A tryptophan on a β-strand, with aliphatic residues just before it and a charged loop just after, is the landmark of this site on a putative bacterial pre-16S rRNA nuclease. Helices rich in charged side chains complete the surface.

The target sequence is: MPRVLAIDYGDRHLGLALSDLLEITAQPFGTYTLKASQEENRKFFSDLVKEKKIEEIILGLPIRMDGTEGSRAELTRKFARWLEEATGQKVILWDERLTTKEALKRLDSFKGSFREKKAREDEQAAVIILETYLEKKRYHADRSEENS

The binder is a nanobody (VHH), which starts as: QVQLVETGGGLVQAGGSLRLSCAASGRSLSLYPVAWFRQAPGTEREFVALIMHSGDTEYADSVKGRFVISRDNDKNMAYLQMNSLKSEDTAIYYCGAALAISVSDIPKPEGYDYWGQGTQVTVSS

The two are predicted to dock like this:
């Protein structure tokens, strides 16, 4: 089966997670810092999609409740469109508020050093996004078969 | 399973306003992107507006500045406020909900998993 990539989208620092080939588990896949060169960024994602056989990308937003809706939402949609063009794969917009309670709970329980916490925050957010998506995808696949 | 019912349609003079409501049951709409589409006779369903759980919105160019989509999670409702109505806005209006929506599928009816049965809006000249 093709893999799903989840991205925790921040300003320039992206947390990454990949599904297994059965789309059952979500596994951390490190971070990527966007380069000034769009050509380098395009090559990174194009190569990743090909190498890991990714056919769906889930793009999450960081949780900010400051009411600055227009600029952040616009940036995310712009990045999503660019990413679809760069990879040829559909990019699903994910509202991280659907997973925020669980993400905050996991981050609060982490007891590592400051640097370890920071690295894990980006990866863990991407993992939680992907876990939640895969669960919803399976649930609705079951309902589609039941209704057809 | 989400069940959707649209209300608020009717006959209105050009330049007037209507507010459509989309009531959900079965599950909370708070977990889903919600959209309005419309269909005039002899046409395909046309995207009107989308609201994400975050409150982020997107509009078709033909309605931008005139229509406002909103949601009320406590009442499990979504709304479409339609202002400055024109005769070309005459259509059956449908609300739809999706599990997850890709940026390229936002304007496409096939991006949505649940649909209401529609409510008629008729704008007289």
């Amino acid at each position: 089966m093709p893999r799903v990539l989840a991205i925790d989208y921040g300003d320039r620092h992206l947390g990454l997670a990949l599904s297994d080939l059965l789309e059952i588990t979500a596994q951390p896949f490190g971070t990527y810092t966007l380069k000034a060169s769009q050509e380098e960024n395009r090559k990174f994602f194009s190569d990743l999609v090909k190498e890991k056989k990714i056919e769906e990308i889930i793009l999450g937003l960081p949780i900010r409740m400051d009411g600055t809706e227009g600029s952040r939402a616009e940036l995310t949609r712009k990045f999503a469109r660019w990413l679809e063009e760069a990879t040829g794969q559909k990019v699903i917009l994910w509202d991280e508020r659907l997973t925020t309670k669980e993400a905050l709970k996991r981050l609060d329980s982490f007891k590592g050093s400051f640097r370890e916490k920071k690295a894990r925050e980006d990866e863990q957010a991407a993992v939680i996004i992907l876990e939640t998506y895969l669960e919803k995808k399976r649930y609705h696949a079951d309902r589609s078969e039941e209704n057809s | 399973q989400v069940q959707l019912v649209e209300t608020g349609g009717g006959l209105v003079q050009a330049g007037g306003s209507l507010r459509l409501s989309c009531a959900a049951s079965g599950r909370s709409l708070s977990l889903y992107p919600v959209a309005w589409f419309r269909q005039a006779p002899g046409t395909e369903r046309e995207f009107v507006a989308l609201i994400m759980h975050s409150g982020d919105t997107e509009y078709a160019d033909s309605v931008k500045g005139r229509f406002v989509i909103s949601r009320d999670n406590d009442k499990n409702m979504a709304y479409l406020q339609m202002n400055s109505l024109k005769s070309e806005d005459t259509a059956i209006y449908y609300c739809g909900a999706a599990l997850a929506i890709s940026v390229s599928d936002i304007p496409k009816p096939e991006g949505y998993d649940y649909w209401g049965q529609g409510t008629q809006v008729t704008v007289s000249s």

All structures and outcomes described here come from a structural model, so they are plausible predictions that no measurement has verified. Residues are numbered sequentially along each chain, not by an antibody scheme. Each mutant carries one swap and is compared with the baseline, the best design so far. At first this is the starting nanobody, which the model cannot place on the target with confidence.

The first mutant, Ile101Asp, puts a carboxylate in place of a branched hydrocarbon in the binder's CDR3 loop. With no settled pose, the isoleucine has no assignable contacts. The swap is disfavored by the calculation. The mutant also lacks a reliable pose, so contacts cannot explain the result, and Ile101 stays.

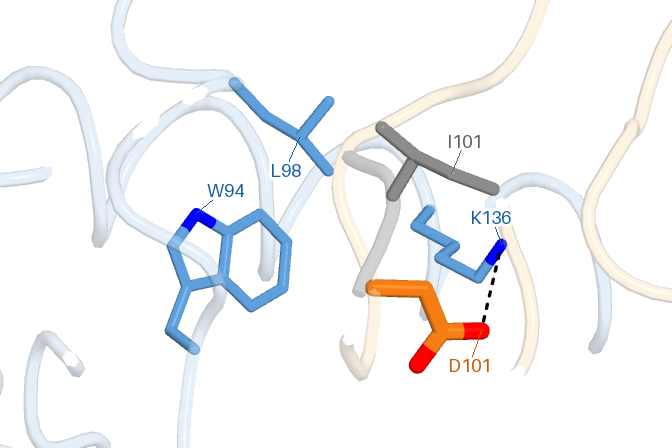
Ile101Asp is shown near target Trp94, Leu98 and Lys136, with the old binder laid onto the new pose, the old side chain in gray, the new one in orange and target residues in blue. Dashes in these pictures mark polar contacts in a single prediction; some don't hold up in repeat predictions, and the text doesn't count them.

Leu99Ala shortens another CDR3 side chain whose partners are likewise undefined. The calculation is essentially indifferent, and the baseline keeps its leucine. Ala99 is modelled against target His140, with a backbone hydrogen bond to target Lys136. This locates the position beside the target's C-terminal helix, although a methyl group may offer too little surface to bring any advantage.

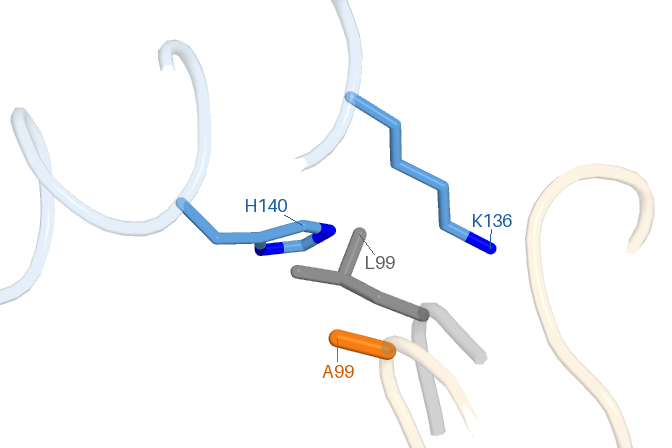
Leu99Ala is shown with target Lys136 and His140.

Ser102Asn, also in CDR3, exchanges a small hydroxyl side chain with no established contacts for a larger amide. This mutant fares worse in the calculation and is set aside. Its placement remains uncertain, leaving the cause unknown.

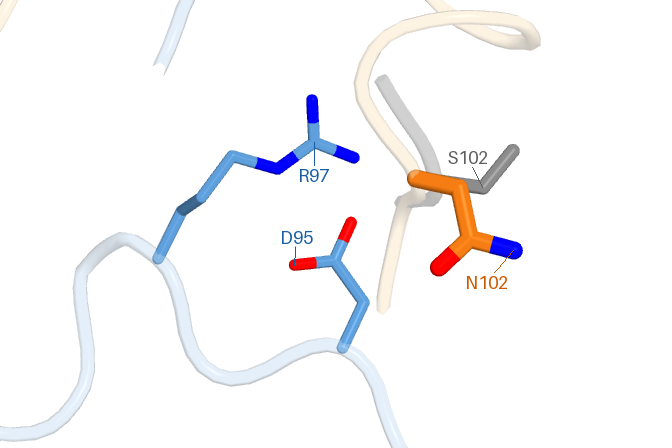
Ser102Asn is shown near target Asp95 and Arg97, with the old binder laid onto the new pose.

In CDR2, Ser54Arg replaces another serine without defined partners by a long, positively charged side chain. The modelled interface improves, and the mutant becomes the baseline. The nanobody now has a credible pose, in which Arg54 lies against Asp95 and Arg97 of the target's charged loop. Arginine's long chain and flat guanidinium probably supply packing that serine cannot, while the loop's acidic residues may offset the repulsion from Arg97.

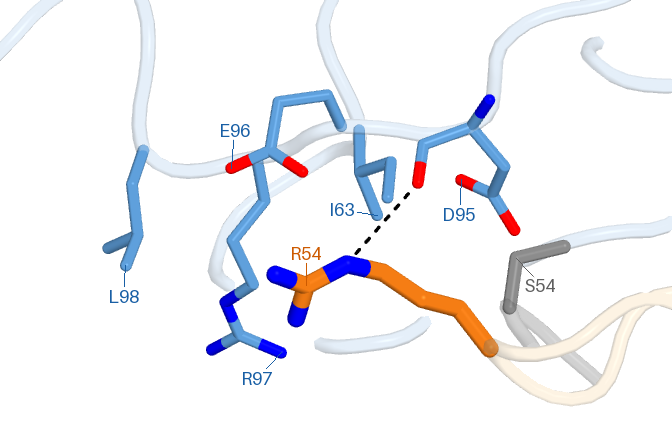
Ser54Arg is shown with target Ile63, Asp95, Glu96, Arg97 and Leu98.

Arg54Gly removes the side chain that rests on target Asp95 and Arg97. The calculation strongly disfavors it, and Arg54 is retained. With glycine, as with serine, the model finds no dependable pose. Both results suggest that this position needs enough reach to engage the loop, and glycine's flexibility may add a further cost.

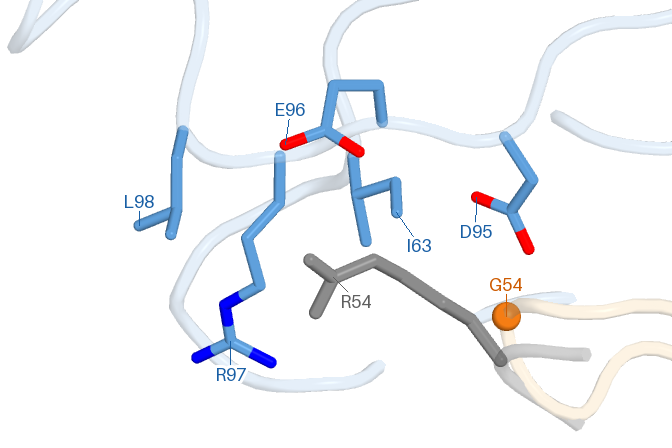
Arg54Gly is shown near target Ile63, Asp95, Glu96, Arg97 and Leu98, with the mutant laid onto the earlier design's pose.

Leu99Pro alters a CDR3 leucine that, in the present baseline, contacts target Lys136 and His140 and has a backbone hydrogen bond to the lysine. The modelled interface deteriorates, so the swap is dropped. The pose is again uncertain. Proline restricts the backbone and lacks an amide hydrogen, which could disturb a loop shape that both leucine and alanine permit.

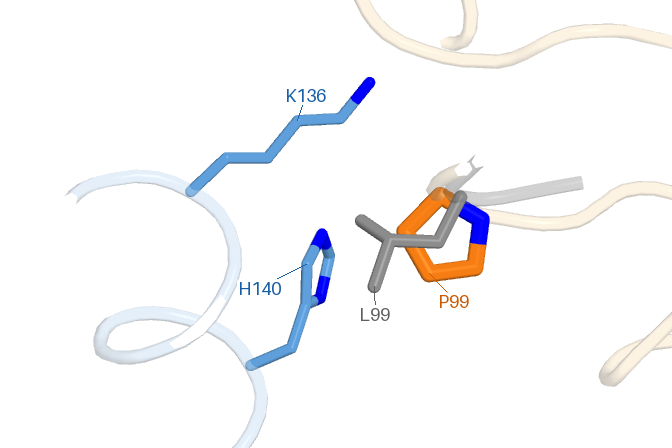
Leu99Pro is shown with target Lys136 and His140.

Further along CDR3, Ile106Trp places an indole where isoleucine only grazes target Leu93. This swap is heavily disfavored and is not kept. No reliable complex emerges. The slight original contact explains little, but the larger ring may crowd the interface or upset the fold of CDR3.

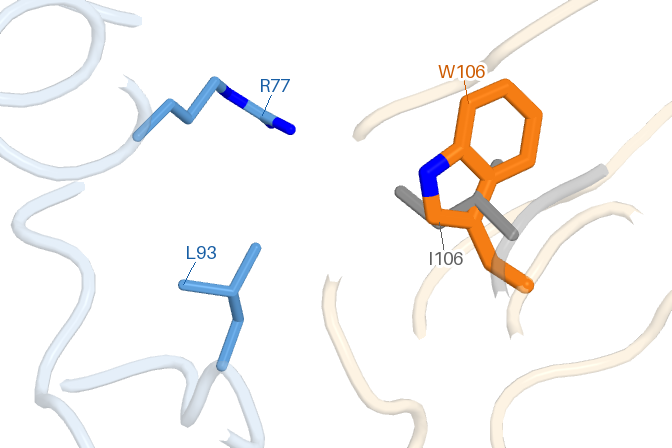
Ile106Trp is shown with target Arg77 and Leu93.

Glu58Gln neutralizes a CDR2 glutamate that lies against target Arg77 and forms a salt bridge with it. The modelled interface deteriorates sharply, and Glu58 stays. The mutant can no longer be placed with confidence. Because glutamine nearly preserves glutamate's size and shape, the negative charge is probably what suits this basic part of the target helix.

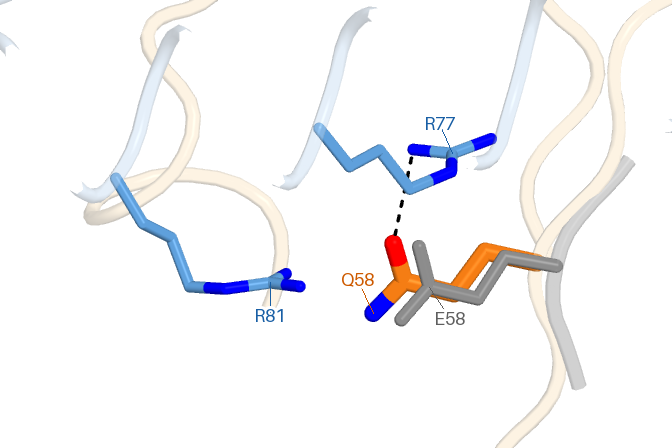
Glu58Gln is shown with target Arg77 and Arg81.

Val103Gln changes a CDR3 residue nestled among target Arg77, Ala80, Arg81, Glu84 and Leu93, its backbone hydrogen-bonded to that of target Val91. The calculation disfavors the mutant by a wide margin, leaving the baseline unchanged. No convincing pose survives. Valine appears to fill a small recess lined by nonpolar residues and the hydrocarbon stems of charged ones, where a longer, polar amide would fit poorly.

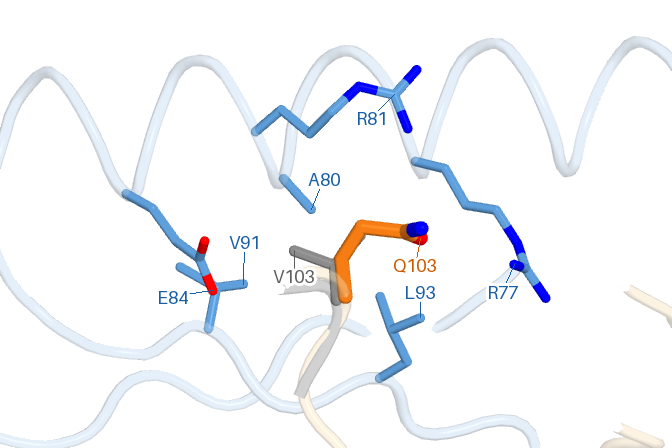
Val103Gln is shown with target Arg77, Ala80, Arg81, Glu84, Val91 and Leu93.

His53Arg lengthens a CDR2 residue that rests on target Asp95. It is favored by the calculation and joins Arg54 in the baseline. Arg53 makes a backbone hydrogen bond to Asp95 and reaches target Glu96 for both packing and a salt bridge, while binder Met52 gains contact with target Leu61. A positive side chain plausibly suits this acidic stretch well enough to outweigh the nearby like charge of target Lys136.

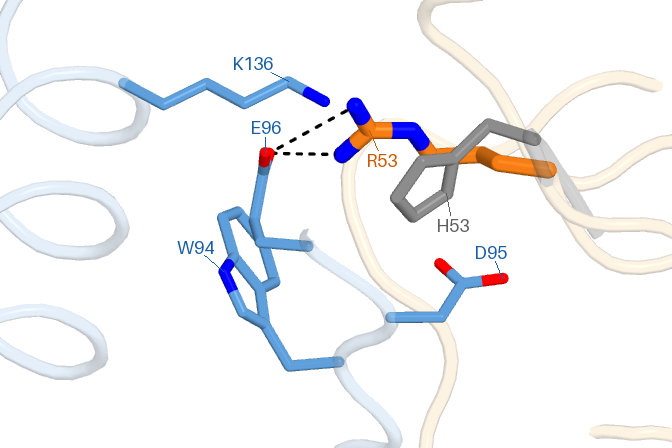
His53Arg is shown with target Trp94, Asp95, Glu96 and Lys136.

Asp105Gln substitutes a longer, neutral amide for the CDR3 aspartate that forms a salt bridge with target Lys90. A marked deterioration of the modelled interface follows, and the aspartate is kept. Gln105 only brushes Lys90, and binder Ser102 loses its contact with that lysine too. The ion pair may therefore help hold this part of the loop against the target.

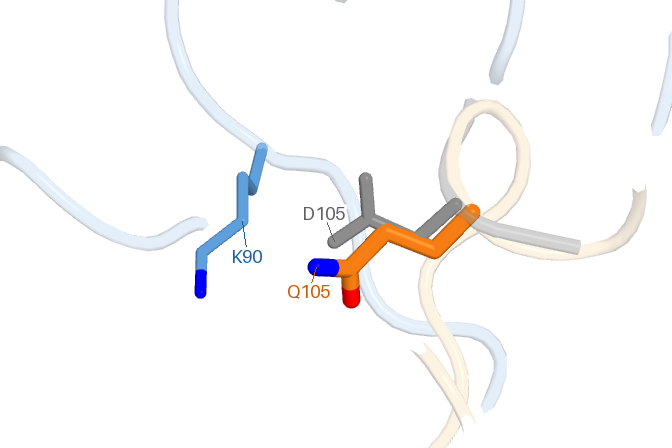
Asp105Gln is shown with target Lys90.

Ile101Val trims a carbon from a CDR3 residue whose backbone pairs with that of target Leu93. The outcome is about level with the baseline, which retains isoleucine. Val101 preserves the backbone hydrogen bond, probably because both β-branched residues suit an extended chain. Elsewhere, binder Arg27 and Tyr114 gain hydrogen bonds to target His140, while binder Leu31 and Leu99 lose backbone hydrogen bonds to target Lys136. Binder Arg53 meets target Trp94 but gives up its salt bridge to Glu96. These changes seem to cancel.

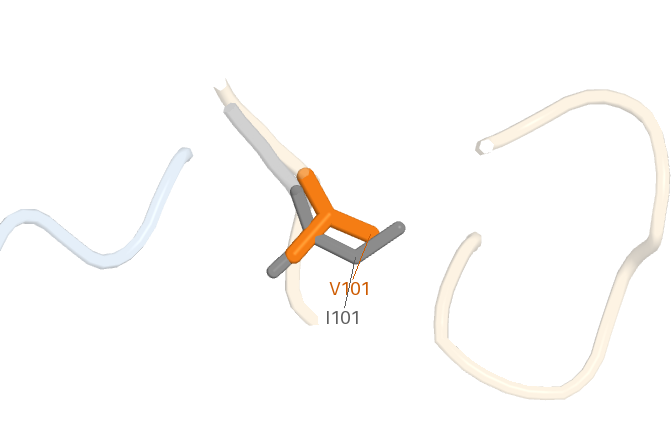
Ile101Val is shown alone, with no target residue close enough to be drawn.

In CDR1, Arg27Trp replaces an arginine in glancing contact with target Tyr139 and His140. The swap is disfavored by the calculation and discarded. Trp27 finds no stable partner, and although binder Tyr32 gains contact with target Lys136, binder Asp56 loses contact with target Ala73. A flexible, polar side chain may suit this rim better than a large ring with nothing to lie against.

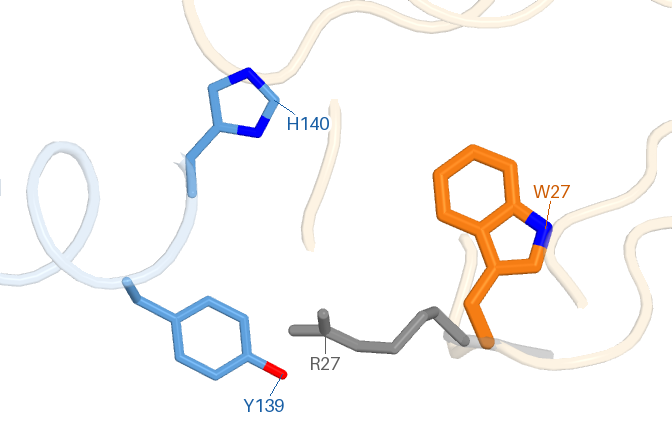
Arg27Trp is shown with target Tyr139 and His140.

Asp105Ala cuts the binder's salt-bridge partner for target Lys90 back to a methyl group. The modelled interface deteriorates greatly, so Asp105 remains. Alanine makes no lasting target contact, binder Ser102 again parts from Lys90, and binder Arg53 loses its salt bridge to target Glu96. Since a long polar replacement and a short nonpolar one both fare badly, the missing charge is the likeliest common cause.

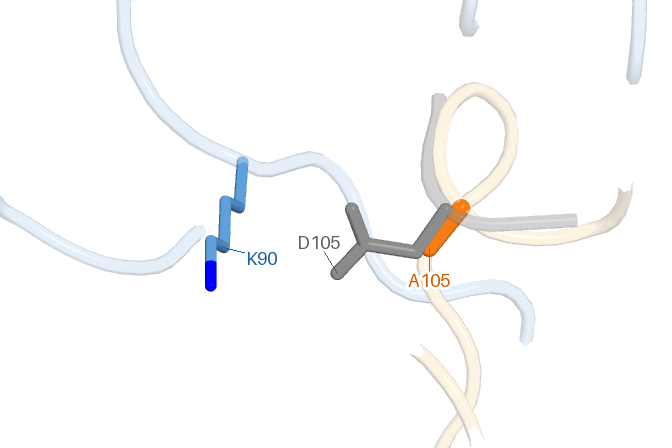
Asp105Ala is shown with target Lys90.

Leu99Phe introduces an aromatic ring where the CDR3 leucine now touches target His140 and has a backbone hydrogen bond to target Lys136. The calculation favors this mutant, making it the baseline. Phe99 settles among target Trp94, Tyr133, Lys136, Lys137 and His140. Binder Arg53 also comes against Trp94, losing both its salt bridge to Glu96 and its proximity to Lys136, and binder Leu31 loses its backbone hydrogen bond to that lysine. The broad ring probably fills a hollow between strand and helix that neither leucine nor alanine spans, which would explain why those two behave alike.

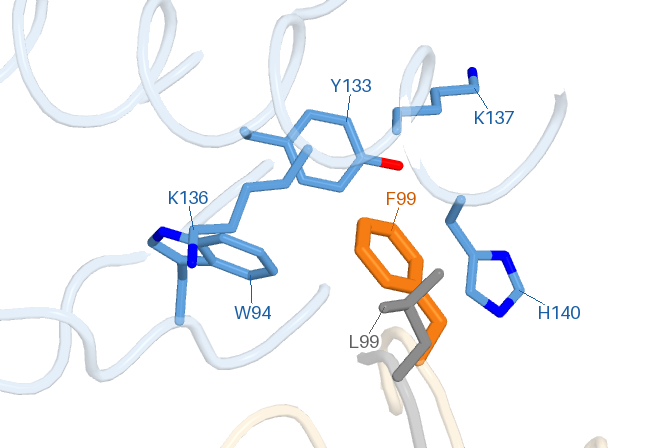
Leu99Phe is shown with target Trp94, Tyr133, Lys136, Lys137 and His140.

Asp56Glu extends a CDR2 acid that forms a salt bridge with target Arg77 and sits near the like charge of target Glu69. The modelled interface neither improves nor deteriorates appreciably, and Asp56 stays. Glu56 keeps the bridge to Arg77, adds one to target Arg64, and lies against target Leu61, Arg64 and Ala73. Binder Arg53 also gains packing with target Asp95, but binder Glu58 loses its salt bridge to target Arg81. That loss, together with the cost of ordering a longer side chain, may offset the gains.

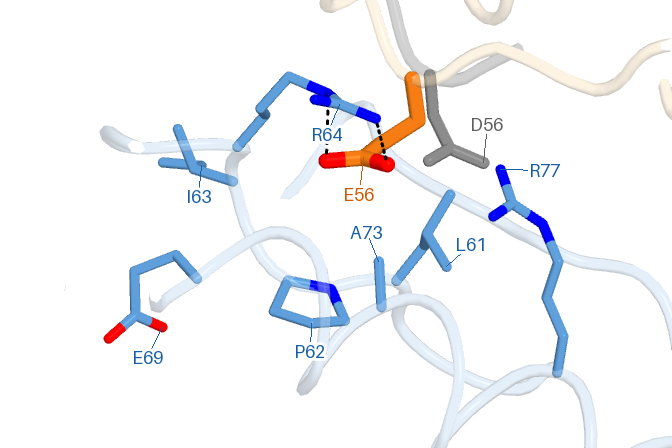
Asp56Glu is shown with target Leu61, Arg64, Glu69, Ala73, Arg77 and their neighbors.

The best design overall is His53Arg/Ser54Arg/Leu99Phe. The calculation strongly favors it over the starting nanobody, although confidence in its predicted interface is only moderate.

Its sequence is: QVQLVETGGGLVQAGGSLRLSCAASGRSLSLYPVAWFRQAPGTEREFVALIMRRGDTEYADSVKGRFVISRDNDKNMAYLQMNSLKSEDTAIYYCGAAFAISVSDIPKPEGYDYWGQGTQVTVSS

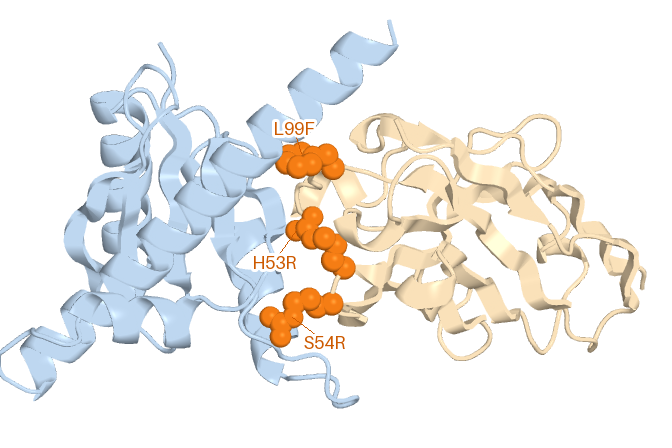
The whole final complex is shown with the target in pale blue, the binder in pale orange and the side chains of His53Arg/Ser54Arg/Leu99Phe as orange spheres.

The predictions favor a binder that lays CDR3 along the target's strand, with the backbones of binder residues 101 and 103 paired to target Leu93 and Val91. Isoleucine and valine serve about equally at 101, while 103 is best left a compact hydrophobic residue such as valine. At binder position 99, the preferred side chain is an aromatic ring that spans from target Trp94 to the C-terminal helix.

Around this core, the model prefers arginines at binder positions 53 and 54 to engage the target loop around Asp95. It also favors acids facing the target's basic residues: Glu58 toward Arg77 and Arg81, either acid at 56 toward Arg77, and Asp105 toward Lys90. The binder changes to avoid, on these predictions, are neutralizing 58 or 105, shrinking 54, and introducing proline at 99, aspartate at 101, asparagine at 102, glutamine at 103, or tryptophan at the lightly contacting positions 27 and 106.